User: How does this nanobody sit on its target, a Cupin 2 conserved barrel domain-containing protein?

Target: MGGIRLPRWAERTMSRRVPDLVIGEAERPYLRRWWIIPRNRFFNLYLHDVLRSDDDRALHDHPWWNVSVVLAGRYIEHTIAAGGIEHRAERAAGSFVFRRARQAHRLEVLPGERAVTLFITGPRLREWGFHCTKAGWVHWQDFTAGDNGELVGRGCGEDA

Starting nanobody: QVQLVESGGGMVQPGGSLRLSCAASGFTFELSVLSWVRRAPGKGPEWVSVIDEDGFFISYADSVEGRFTISRDNAKNTLYLQMNSLKPEDTALYYCARNKDITGPEKGYWGQGTQVTVSS

A model of the two together, with the target as the first chain:
Amino acid sequence: MGGIRLPRWAERTMSRRVPDLVIGEAERPYLRRWWIIPRNRFFNLYLHDVLRSDDDRALHDHPWWNVSVVLAGRYIEHTIAAGGIEHRAERAAGSFVFRRARQAHRLEVLPGERAVTLFITGPRLREWGFHCTKAGWVHWQDFTAGDNGELVGRGCGEDA
Amino acid sequence: QVQLVESGGGMVQPGGSLRLSCAASGFTFELSVLSWVRRAPGKGPEWVSVIDEDGFFISYADSVEGRFTISRDNAKNTLYLQMNSLKPEDTALYYCARNKDITGPEKGYWGQGTQVTVSS
């Protein structure tokens, strides 16, 4: 795959504006996010620079419906079909993906790769969490909680 | 009127735990990126953790990752910091703040802080 070919507006945004949110180390960020419109309760529009994979311990869902439009690069989307069969789909530049809030997924970014996406969300209508094999749906706060002195949150638990 | 009120600080022995709370009012909490910042004696402010509006994107300073957990309850307009395995170097005044962007907290959107002291 050649170099990243971004739309001019996205390239300008990323080169001229400080991100509104950066997750991860400053020199090795996991995600950079720009708010394209003022945030509001109805829908939001983000430019994402996705540099590392989601937590691979479980698939997660969302508090809102969402759309990803891949502008440059690629990622691998993991989902679960009926019968517990894991599905993988490559999402590369030009991909358009709509997800219902309850649809579980995780994103994988291979070493040395990245994805730049336009990310659109609807109104917040539910709590979100992780889909664990044994424990079932685990609220994101319980998944990340360190309430017993553990260095890492419980995730799905020991017998997940 | 914007208010951010921290609580839950105190004295604790090394290895102990504390849970900080930050009650917020006067701004749209559920649309805000929030952070914890600490100031140790004789030092400038040090960023501790940040959380987005929905709890999707969370980050920690290297010095606290694995030991501290940030969370929020948008229905209660409250931000939390669970601090486990506390060390003497965690001693500081801890502030709750609303972030403007990656350059840090927005002026006027700070709490007064809650003291955490970790010593034998």

Advisor: With each chain numbered sequentially, the binder's CDR2 supplies most contacts: D52, E53 and D54 pair with target arginines R33, R39 and R124, beside the packed rings of binder F56 and F57. CDR1 reaches target R41, and CDR3 lies along target V18 to V22. All structures and outcomes here are computed predictions, not assay measurements. Each candidate is compared with the parent sequence, the best so far.

User: Binder D54 bonds with target W64, R124 and W128, while F57 nestles against target L21, I23 and L31. Is D54→I/F57→I good or bad for binding?

Advisor: Very bad, by prediction. No reliable pose emerges. Losing the aspartate's polar bonds is a plausible cause, but neither substitution is isolated.

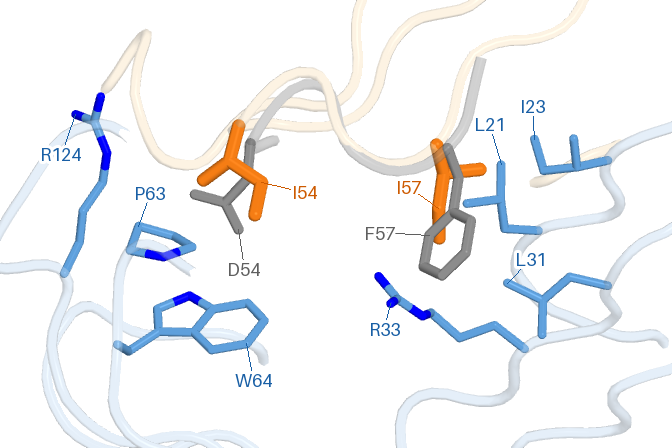
D54→I/F57→I, with old side chains gray, new ones orange, and target residues including I23, W64 and R124 blue. In every panel, a dashed line is a polar contact in that particular model; some don't hold up in repeat predictions, and the text doesn't count them.

User: Binder F56 rests against target H60, H62 and W128. Does F56→H make it stick better?

Advisor: No, predicted binding is far worse, with no dependable pose. This aromatic patch probably needs the larger, less polar phenyl ring.

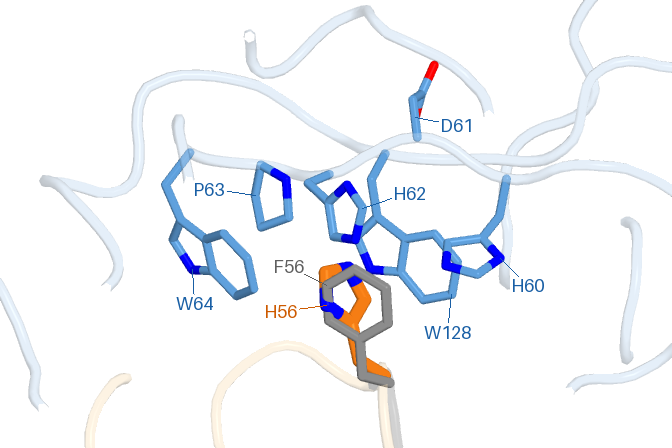
F56→H laid onto the parent pose, near target H60, H62 and W128.

User: Binder I102 touches target V18, P19 and V22. Does I102→V disrupt association?

Advisor: No, modelled association is essentially unaffected. Valine keeps those contacts and a backbone hydrogen bond to target P19, and adds L21, so the extra carbon seems dispensable.

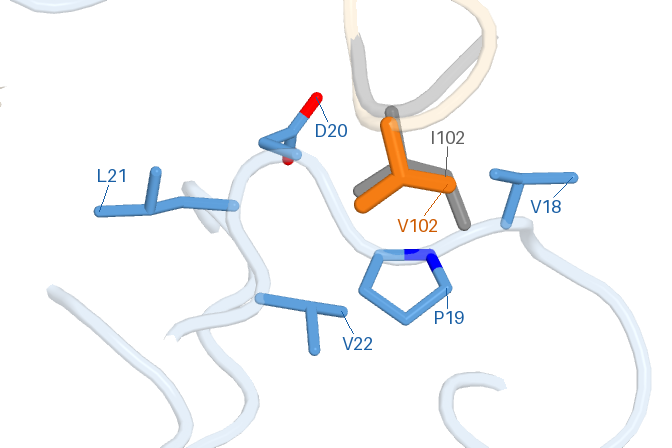
I102→V beside target V18 to V22.

User: Binder F57 contacts target L21, I23, Y30, L31, R33 and H48. Would F57→L be a step backward?

Advisor: No, a predicted step forward, and it enters the parent sequence. Leucine gives up target Y30 and H48 but keeps the rest, perhaps fitting the aliphatic side chains more comfortably than a ring.

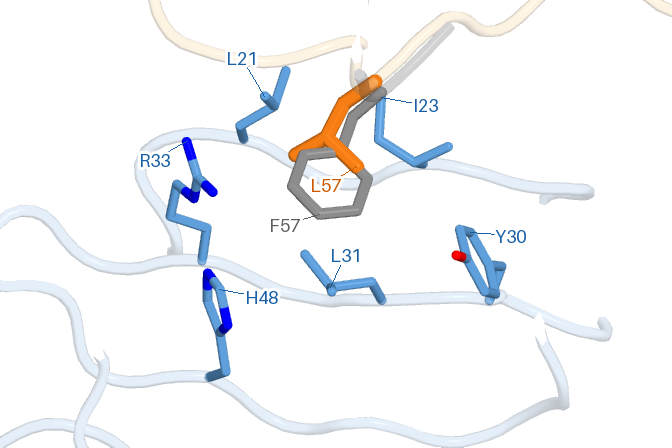
F57→L among target L21, I23, Y30, L31, R33 and H48.

User: Binder I58 grazes target I23 and W140. Good or bad: I58→R?

Advisor: Neither, in the prediction. Arginine only brushes those residues and target W128 and T144, suggesting a tolerant edge position.

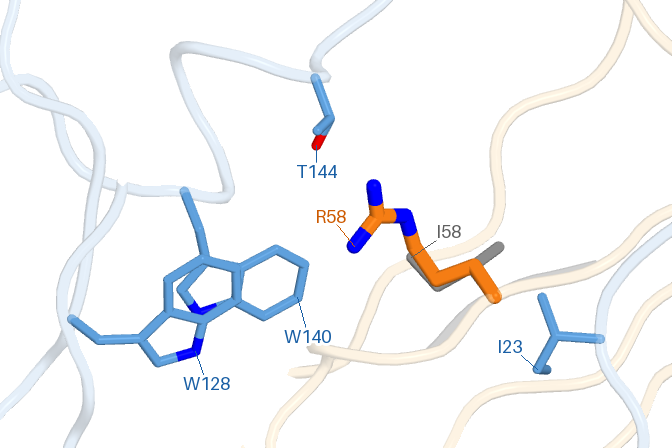
I58→R near target I23, W128, W140 and T144.

User: Binder V33 skims target L21, W35 and R39, while E53 bonds with target R39 and Y46. Does V33→L/E53→R improve binding?

Advisor: No, expected binding falls sharply, and the pose is uncertain. The new arginine probably repels target R39, though leucine's bulk may contribute.

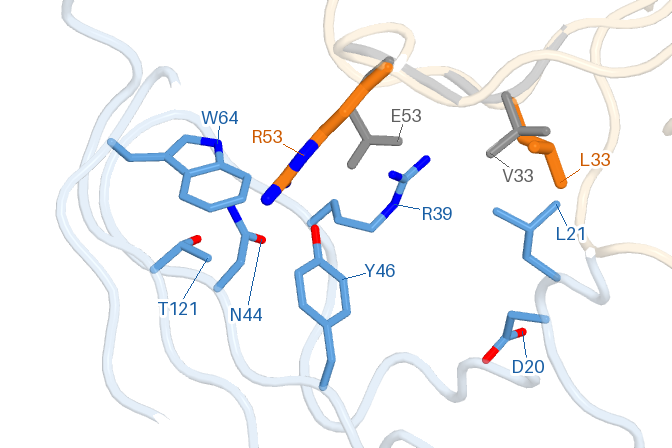
V33→L/E53→R laid onto the parent pose, near target L21, R39 and Y46.

User: Binder S59 touches target I23 and hydrogen-bonds to the G24 backbone. With the lightly engaged V33 also changing, does V33→A/S59→N disrupt association?

Advisor: Yes, predicted association is severely disrupted. Asparagine keeps serine's contacts, while alanine makes no lasting ones. Binder D54 gains a salt bridge to target R39, and binder I102 loses target V22. These small shifts don't explain so large a drop.

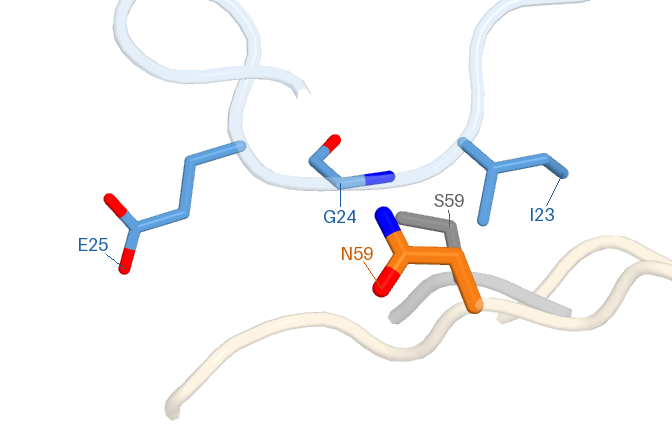
S59→N beside target I23, G24 and E25.

User: Binder E53 pairs with target R39, and I102 leans on target V22. Would E53→Y/I102→F be a setback?

Advisor: Yes, computed binding worsens greatly, without a credible pose. The lost salt bridge or crowding by either ring could be responsible.

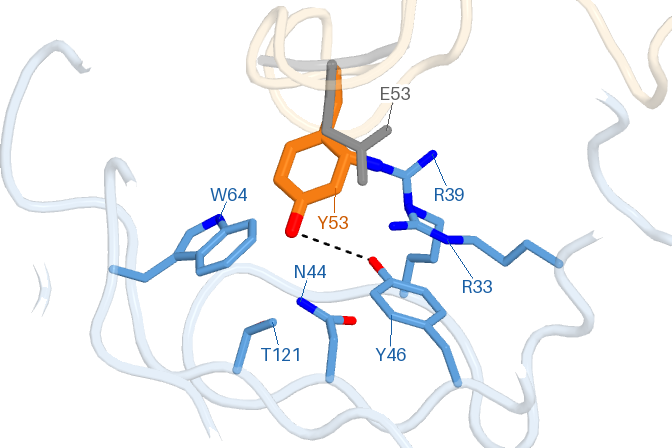
E53→Y near target R33, R39, Y46 and W64.

User: Binder N99 has no lasting contact, while I102 meets target V22. Is N99→D/I102→A good or bad?

Advisor: Very bad, as modelled, with no trustworthy pose. The new charge might unsettle CDR3, but the contacts don't establish a cause.

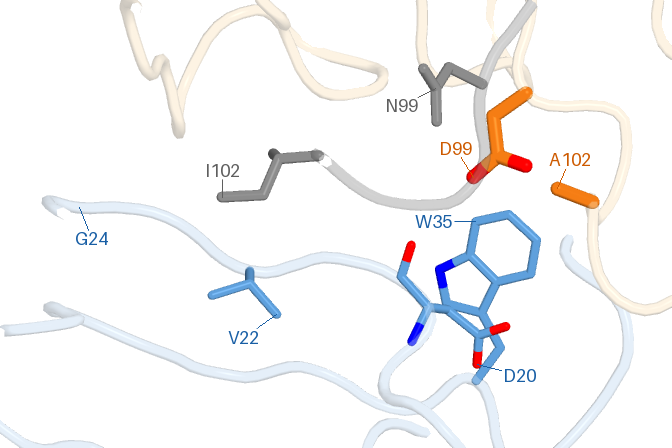
N99→D/I102→A laid onto the parent pose, near target D20, V22 and W35.

User: Binder E30 pairs with target R41, and K100 brushes target D20. Does E30→D/K100→E tighten binding?

Advisor: Yes, predicted binding improves, and both join the parent sequence. D30 bridges target R41 and R124 and adds a backbone hydrogen bond with R124. E100 has no stable partner, and binder I102 loses target V22. Engaging both arginines may help, though credit cannot be assigned to either substitution.

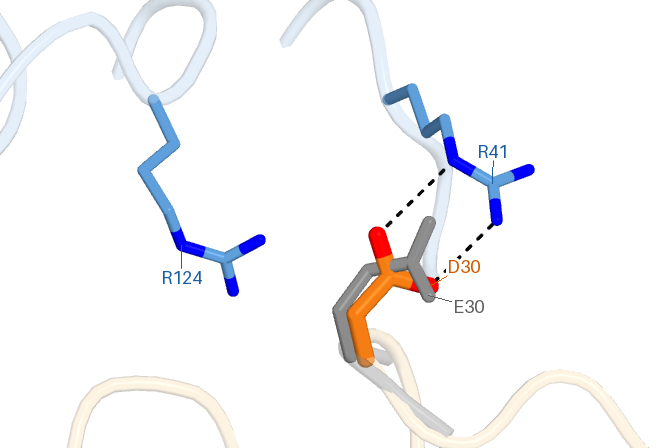
E30→D with target R41 and R124.

User: Binder I102 now lacks a steady partner. Does I102→A disrupt association?

Advisor: Yes, modelled association weakens. The binder adopts another pose, with A102 against target W128 and W140, so the smaller side chain may favor a poorer arrangement in this sequence.

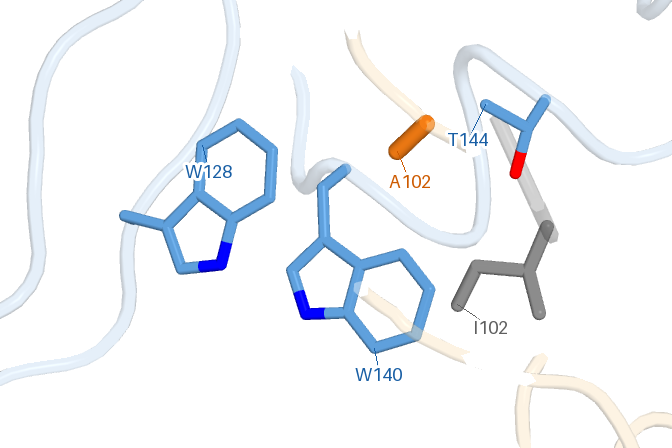
I102→A near target W128, W140 and T144, with the parent laid onto the new pose.

User: Binder D30 holds target R41 and R124, while I102 remains unengaged. Would D30→E/I102→A be a step backward?

Advisor: Yes, a large predicted one. The pose changes, with A102 again on target W128 and W140, and E30 holds neither arginine. That loss probably adds to the cost of alanine alone.

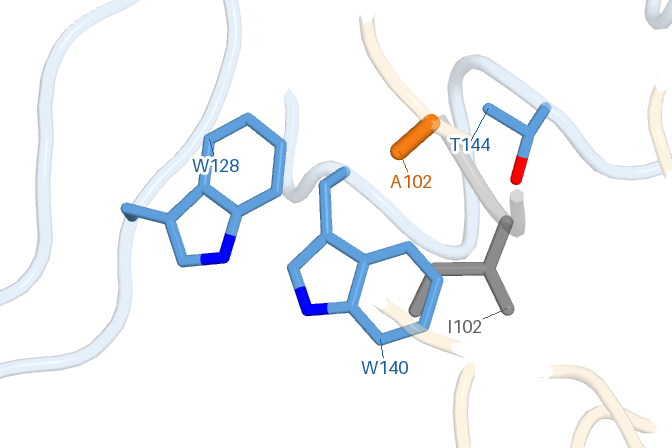
I102→A from this pair near target W128 and W140, with the parent laid onto the new pose.

User: Binder L34 has no regular target contact, unlike the arginine-bound D30. Good or bad: D30→E/L34→M?

Advisor: Neither, by prediction. E30 keeps target R41 but loses R124, M34 stays unengaged, and binder L31 gains a backbone hydrogen bond to target R39. That may compensate, so either acid seems workable here.

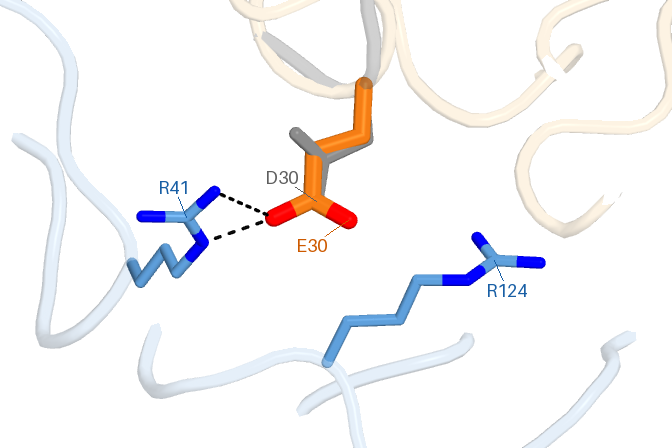
D30→E with target R41 and R124.

User: Binder L57 sits against target L21, I23, L31 and R33, and D30 spans its two arginines. Does D30→E/L57→F make the binder stick better?

Advisor: No, computed binding is worse. E30 pairs only with target R41, while F57 regains target Y30 and H48. Given leucine's earlier advantage, the ring is the likelier cause, despite touching more residues.

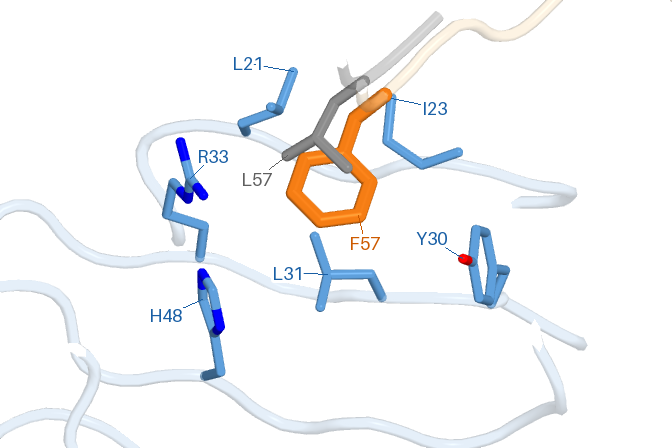
L57→F among target L21, I23, Y30 and H48.

User: Binder V33 lightly contacts target L21 and W35, and N99 grazes target D20 and L21. Does V33→I/N99→P disrupt association?

Advisor: Yes, severely in the prediction, and no clear pose remains. Proline may distort CDR3, or isoleucine may crowd its neighbors.

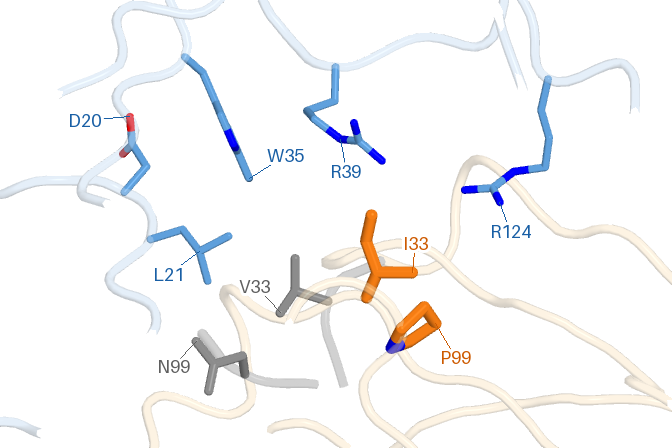
V33→I/N99→P near target D20, L21 and W35.

User: Neither binder E100 nor I102 holds the target steadily. Would E100→K/I102→A be a step backward?

Advisor: No, a predicted step forward, and both enter the parent sequence. A102 forms backbone hydrogen bonds with target P19 and D20 and fits against P19, L21 and V22, while binder D101 gains target V18. Alanine alone does worse, so position 100 matters despite lacking stable contacts. Perhaps removing a negative charge near target D20 lets the small alanine draw the backbones together.

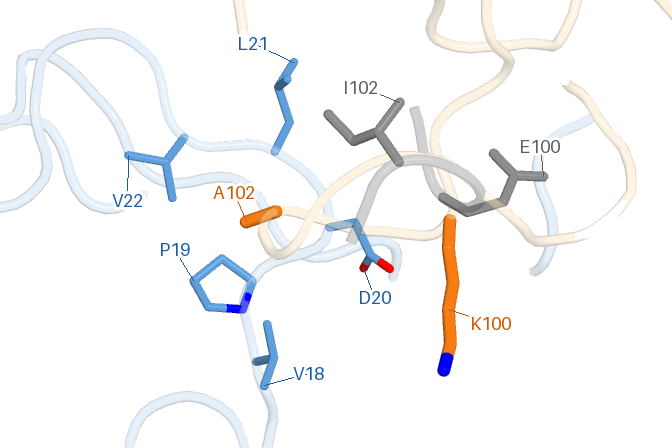
E100→K/I102→A along target V18 to V22, with the parent laid onto the new pose.

User: Binder D30 bridges target R41 and R124, and S59 meets target I23 and G24. Is D30→S/S59→Y good or bad?

Advisor: Bad for predicted binding. S30 loses both salt bridges, Y59 touches target I23 and G24 without the hydrogen bond, and nearby contacts rearrange. Either polar loss could explain it.

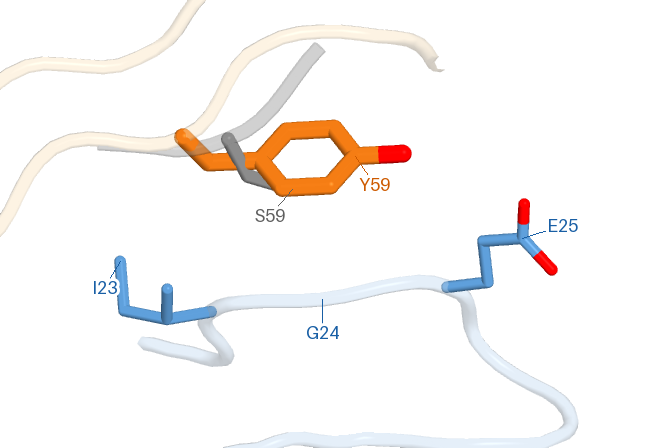
S59→Y beside target I23, G24 and E25.

User: Which design comes out best overall?

Advisor: The one carrying E30→D/F57→L/I102→A, with K100 restored. Its predicted binding is far better than the start's, and its interface is confidently modelled.

Final nanobody: QVQLVESGGGMVQPGGSLRLSCAASGFTFDLSVLSWVRRAPGKGPEWVSVIDEDGFLISYADSVEGRFTISRDNAKNTLYLQMNSLKPEDTALYYCARNKDATGPEKGYWGQGTQVTVSS

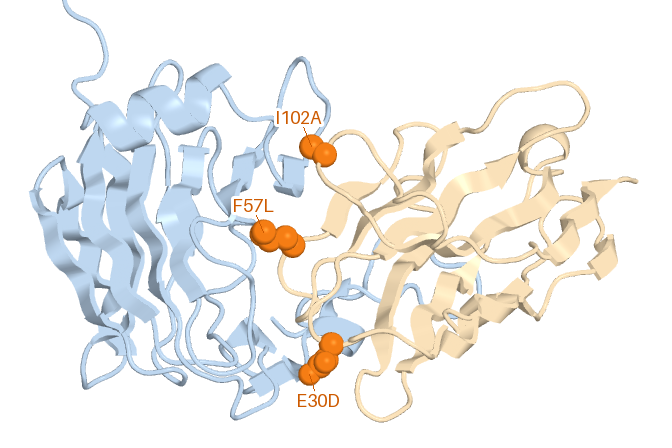
The final complex, target pale blue and binder pale orange, with E30→D/F57→L/I102→A as orange spheres.

User: What does this target want from a binder?

Advisor: The predictions favor acids at binder positions 30, 52, 53 and 54, facing target R41, R33, R39 and R124. They favor phenylalanine at 56 against target H60, H62 and W128, leucine at 57 against target L21 and I23, and keeping serine at 59 by the target's G24 backbone. In CDR3, they favor alanine at 102 along target P19 to V22, when accompanied by binder N99 and K100.

They argue against histidine at binder position 56 and against pairing A102 with E100. Candidates that remove the acids at 30, 53 or 54, or alter V33, S59 or N99, also fare worse, though always with a second substitution that may share the blame.